User: What surface of the target, a DUF7344 domain-containing protein from Halobacterium salinarum, does this 64-residue minibinder cover?

Target: MTDTETVFDVLANRRRRWVLGVLALSPRNPISVRGLAESIAAFEFENPTTTQTKRVRTSLRRTHLAALEDLDAIHISQDGVSPGPAFHTIFHVLAVGLTHQPHTQS

Starting binder: PNFKVKGGFTMEDLEDLETIKERAEIIVENLELLGDFSEEPKDAIADMFEEMIERIEKVLEKNA

Modelled complex:
Amino acid sequence: MTDTETVFDVLANRRRRWVLGVLALSPRNPISVRGLAESIAAFEFENPTTTQTKRVRTSLRRTHLAALEDLDAIHISQDGVSPGPAFHTIFHVLAVGLTHQPHTQS
Amino acid sequence: PNFKVKGGFTMEDLEDLETIKERAEIIVENLELLGDFSEEPKDAIADMFEEMIERIEKVLEKNA
């Protein structure tokens, strides 16, 4: 699952893009899934409820982190999430994809 | 000293977010730090980081 269309489809999800952005700039490696979920929920919702944050955490664990790990963009361990062997390459693809999306141009 | 604050963030979480914001600000102001990216992807990354900065500022403001 490594063709260009598959990578763009994976990166079309905003939560997955937030994961990559946070990992690129974080002073902490690995980042706990709890902490990542809190940040993403706060980015997505102005005043996230506990329920909204739990839903974000569940979707990260079940769907988003797995999709990014399948691309080798991240590595998942019991201590959390860290950049994977393809992180830089996948981040470059993200940047190119953002260039071509109309609502991301400012 | 640093205990849980609003929104389920620890003080350590908030310190990390402050650092992420500072790094994003440096990159947005100095796009040459992105190295091998061509100019169009650099602008796209800057836009994403600017959005991230805005979101982090709101978090830090609410947890001040």

Expert: A largely helical face, including target Trp18, Leu25, Phe43 and Phe91 to Thr99, bordered by the Ser26 to Arg28 loop. The binder covers it with two helices and nearby loops. All structures and outcomes here are predictions, with no measured affinities behind them. Each variant edits the binder and is compared with the reference, the best design so far.

User: Would Met48Trp make a stronger or weaker candidate?

Expert: Neither; predicted binding seems equivalent, so the starting design remains the reference. In the second helix, Met48 rests against target Phe91 and Leu94. The broader tryptophan also reaches target Arg17, Trp18, Gly21 and Leu98, while binder Ile45 loses target Phe91.

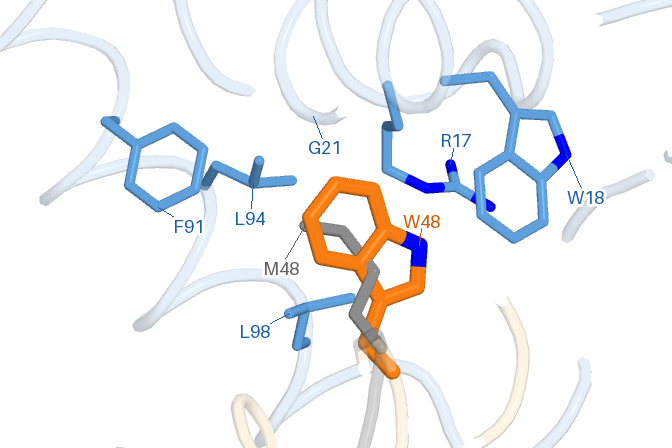
Met48Trp near target Trp18, Phe91 and Leu94, with the old side chain gray, the new one orange and target residues blue. Only one of the repeated predictions is pictured each time, with dashes for its possible hydrogen bonds; some don't hold up in repeat predictions, and the text doesn't count them.

User: Is Ile20Met/Lys62Ser harmful or helpful?

Expert: Harmful, by prediction, so it is dropped. In the first helix, methionine keeps target Leu25 and Ser26 but trades Pro27 for Val22. Near the binder's end, the short serine loses lysine's hydrogen bonds to target Asn47 and the Glu46 backbone. Binder Asp13 also loses its salt bridge to target Arg34. Either edit could be responsible.

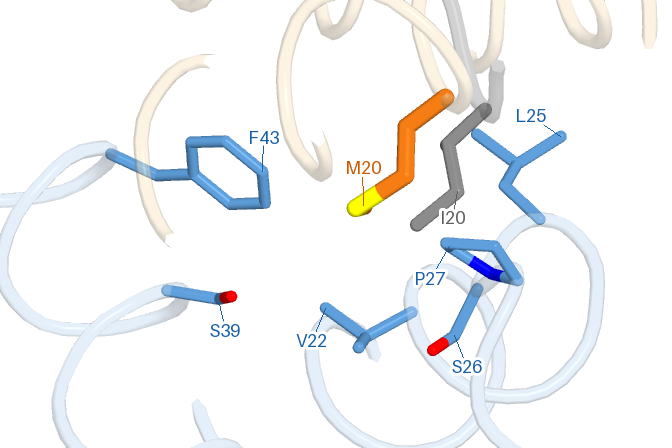
Ile20Met beside target Val22, Leu25, Ser26 and Pro27.

User: Tell me whether Ile20Pro/Met52Tyr leaves binding better or worse.

Expert: Far worse in the prediction, with no reliable bound arrangement, so the reference stands. Proline may disrupt the first helix, while tyrosine may crowd the space where second-helix Met52 meets target Trp18, Gly21 and Phe43.

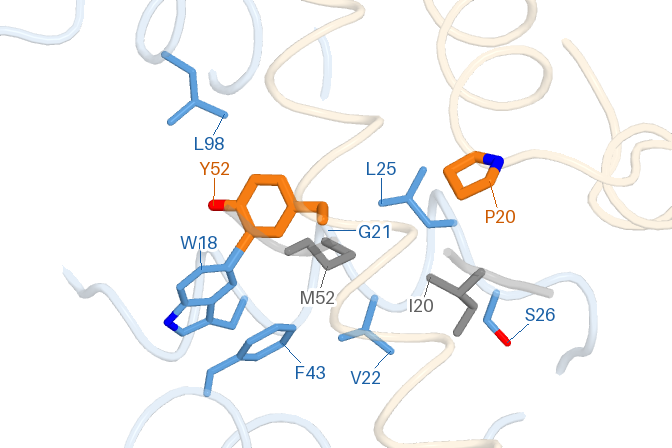
Ile20Pro and Met52Tyr with target Trp18, Gly21, Leu25 and Phe43.

User: Choose one label for Arg23Lys/Met48Gln: beneficial, detrimental or neutral.

Expert: Detrimental: predicted binding falls sharply, and the pair is discarded. The variant cannot be placed with confidence. First-helix Arg23 hydrogen bonds to the backbone of target Leu25 and Ser26, which lysine may not reproduce, and glutamine brings a polar group to Met48's hydrophobic site. Their effects cannot be separated.

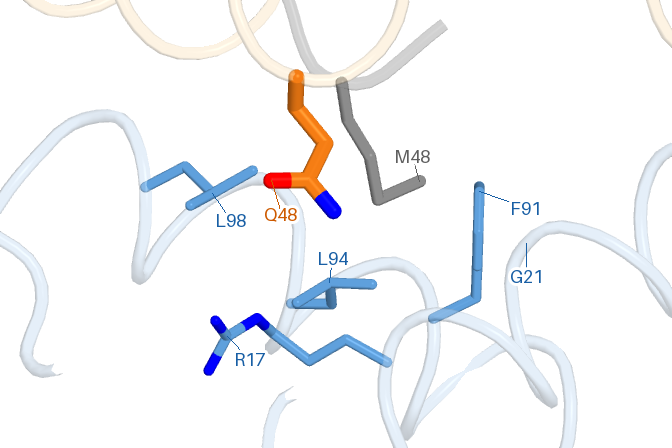
Met48Gln near target Phe91, Leu94 and Leu98.

User: Is Ile45Arg/Arg55Ser a stronger or weaker binder than the reference?

Expert: Much weaker, as modelled, and it is set aside with its placement uncertain. Both edits lie in the second helix. Arginine puts a charge where Ile45 meets nonpolar target Phe91 and Ala95, while serine may be too short to replace Arg55's packing and backbone hydrogen bond at target Phe43.

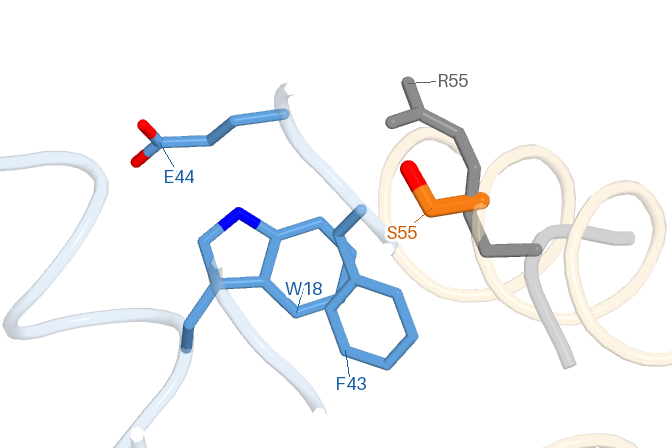
Arg55Ser near target Trp18 and Phe43.

User: Would Leu31Lys make a stronger or weaker candidate?

Expert: Stronger, the prediction suggests, and it becomes the reference. Neither side chain at this loop position touches the target consistently, so contacts do not explain the gain.

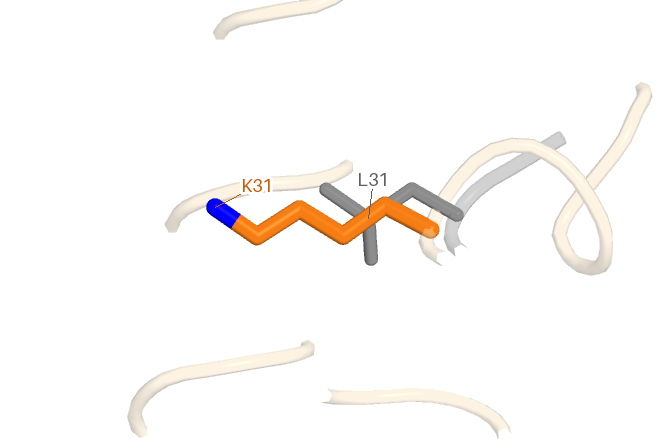
Leu31Lys, with no target residue close enough to draw.

User: Does Ala24Gly harm or help?

Expert: Neither, apparently; computed binding is similar, and alanine stays. Both residues only graze target Leu25 from the first helix, so the methyl group probably contributes little to the interface.

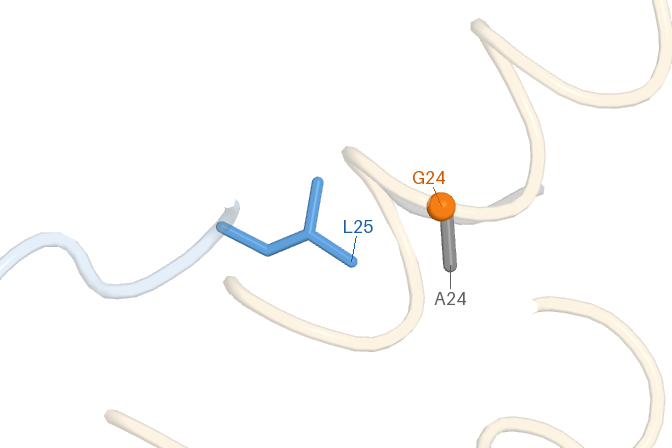
Ala24Gly beside target Leu25.

User: With Lys31 in place, does Met48Trp leave binding better or worse?

Expert: Better, by prediction, and the reference now carries both edits. Tryptophan keeps methionine's contacts here with target Phe91, Leu94 and Leu98 and adds Arg17, Trp18 and Gly21. Its large ring plausibly bridges the two target helices. It made the same contacts earlier without a gain, though, so the benefit may depend on the surrounding sequence.

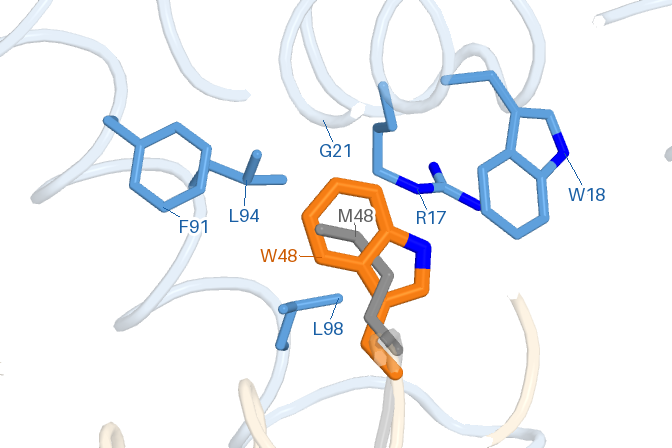
Met48Trp among target Arg17, Trp18, Gly21, Phe91, Leu94 and Leu98.

User: Which label fits Thr19Met/Arg55Met: beneficial, detrimental or neutral?

Expert: Detrimental, with a large predicted loss, so neither edit is kept. First-helix position 19 still touches target Pro27. Met55 removes a positive charge near target Arg14 and touches target Trp18 and Phe43, but loses the hydrogen bond to the latter's backbone. Binder Trp48 and Glu51 also lose target Trp18. Disturbed packing may contribute, though neither edit is isolated.

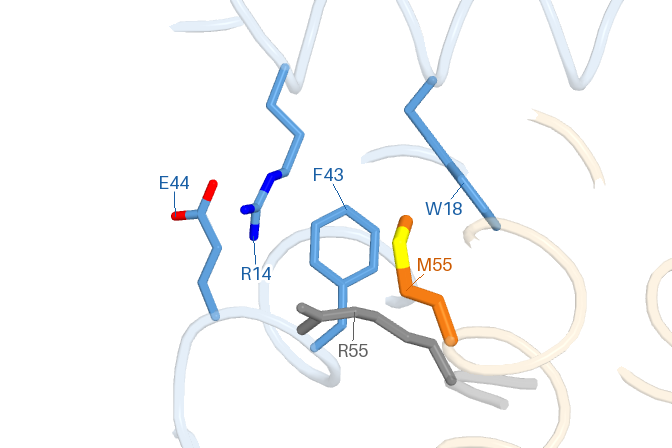
Arg55Met near target Arg14, Trp18 and Phe43.

User: Is Phe49Val stronger or weaker than the reference?

Expert: Far weaker in the model, so phenylalanine stays. Its ring reaches from the second helix to target Leu25 and Phe91, whereas valine makes no lasting contact. Being hydrophobic is apparently insufficient here without the size to span that gap.

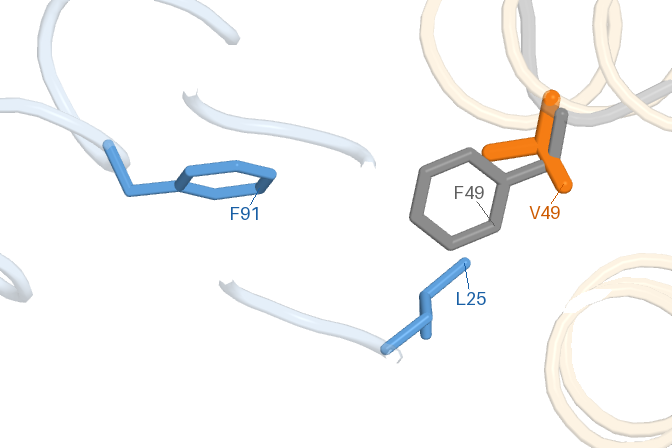
Phe49Val with target Leu25 and Phe91.

User: Would Leu17Trp be a stronger or weaker candidate?

Expert: Much weaker, it seems from the prediction, and it is rejected. First-helix Leu17 only brushes target Ser39 and Phe43. Tryptophan presses against target Trp18, Val22 and Ser39, but the binder shifts: its Phe9 loses target Ser39 and Ala42, and its Asp13 loses the bridge to target Arg34. The ring probably needs more room than this site offers.

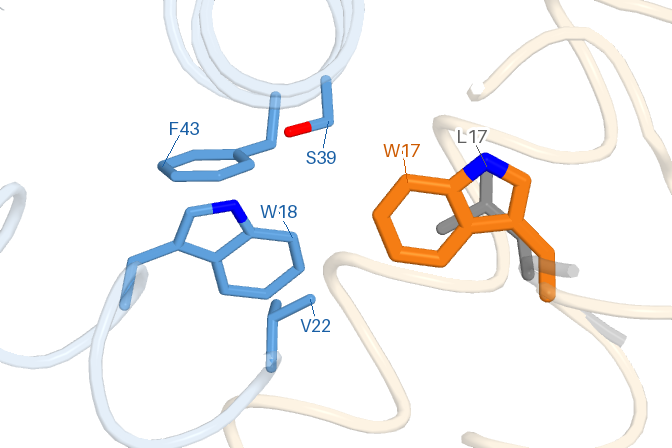
Leu17Trp among target Trp18, Val22, Ser39 and Phe43.

User: Is Arg55Lys harmful or helpful?

Expert: Neither, as far as predicted, so the reference is unchanged. Lysine adds contact with target Trp18 but otherwise mimics arginine, lying against target Phe43, bonding to its backbone and holding a positive charge near target Arg14.

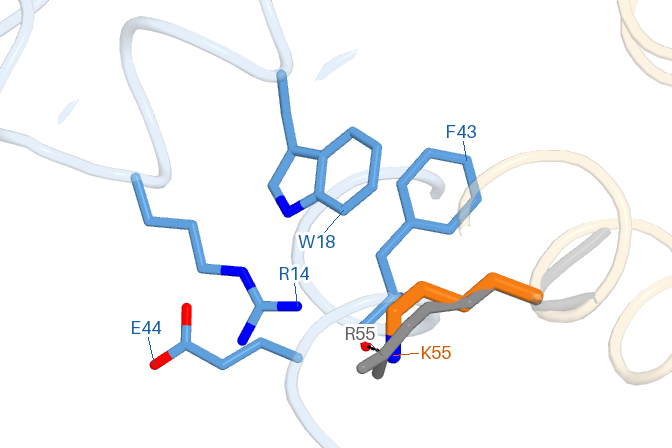
Arg55Lys near target Arg14, Trp18 and Phe43.

User: Tell me whether Pro41Ala/Arg55Asn makes binding better or worse.

Expert: Better, as computed, and both edits join the reference. Ala41 has only slight contact with target Ala95 and Thr99, where proline sat snugly, but may suit the second helix. Asn55 loses the hydrogen bond yet still rests on target Phe43, with no charge to repel target Arg14. Binder Gly8 gains a backbone hydrogen bond to target Arg34. Neither edit earns sole credit, and the paired variants with uncharged serine or methionine at 55 fared poorly.

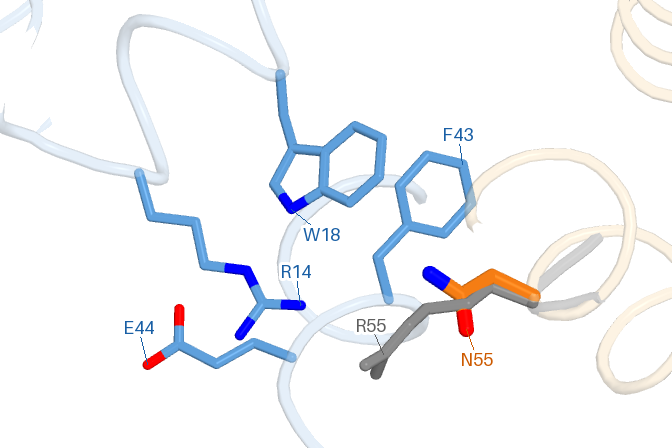
Arg55Asn near target Arg14, Trp18 and Phe43.

User: Label Ala44Glu: beneficial, detrimental or neutral?

Expert: Detrimental, with a steep predicted drop, so alanine remains. Glutamate keeps this second-helix position against target Leu98 and Thr99, but binder Trp48 loses target Trp18 and Leu98. A longer, charged side chain may unsettle that neighboring packing.

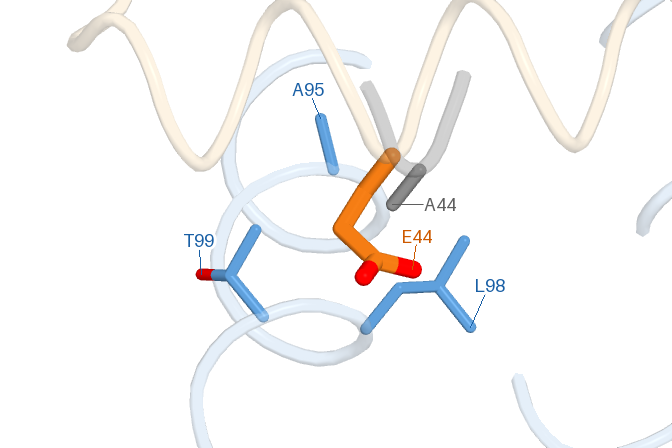
Ala44Glu beside target Ala95, Leu98 and Thr99.

User: Is Ala44Tyr a stronger or weaker binder than the reference?

Expert: Weaker, by prediction, and it is not kept. Tyrosine retains target Leu98 and trades Thr99 for Leu94, while binder Phe37 and Ile45 lose target His92 and Ala95, respectively. Together with the glutamate result, this suggests the site prefers a small residue.

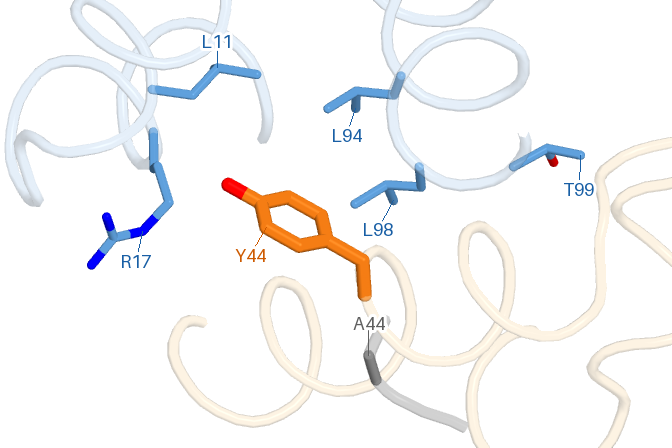
Ala44Tyr near target Leu94, Leu98 and Thr99.

User: Would Arg23Gln give a stronger or weaker candidate?

Expert: Far weaker, the model indicates, so arginine stays. Glutamine still touches target Leu25 but loses Pro27 and the hydrogen bonds to the Leu25 and Ser26 backbone. Binder Asp16 and Ile20 also lose target Pro27. Arginine's long, forked side chain probably anchors this loop, consistent with the earlier pair containing Arg23Lys.

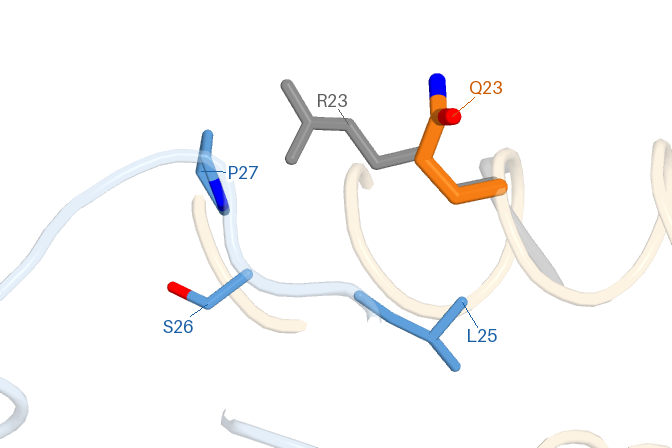
Arg23Gln beside target Leu25, Ser26 and Pro27.

User: Which design is best overall, and what does this target want?

Expert: The best carries Leu31Lys/Pro41Ala/Met48Trp/Arg55Asn, with a confidently modelled interface and far better predicted binding than the start.

Final binder: PNFKVKGGFTMEDLEDLETIKERAEIIVENKELLGDFSEEAKDAIADWFEEMIENIEKVLEKNA

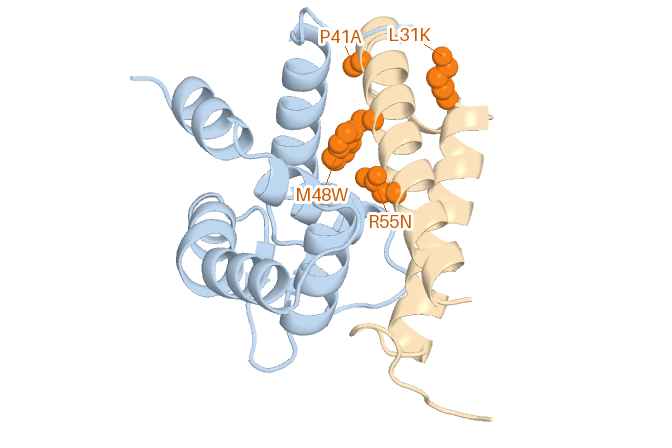
The final complex, with the target pale blue, the binder pale orange and side chains that differ from the start as orange spheres.

The predictions favor a hydrophobic center on the binder: large aromatics at 48 and 49, with Trp48 spanning target Trp18 to Leu98 and Phe49 reaching target Leu25 and Phe91. They also favor Arg23 bonding to the target's loop backbone and a small residue at 44. Lys31 helps for reasons the contacts leave open, while Ala41 and Asn55 are supported only together.

Binder Ile20, Ile45, Met52 and Lys62 seem worth keeping, though each was changed only in a pair. Around the edge, binder Asp13, Asp16 and Glu51 supply acidic partners for target Arg34, Arg28 and Arg14, respectively, but were never edited. The predictions argue against bulk at binder position 17, bulk or charge at 44, and shortening the side chains at 23 or 49.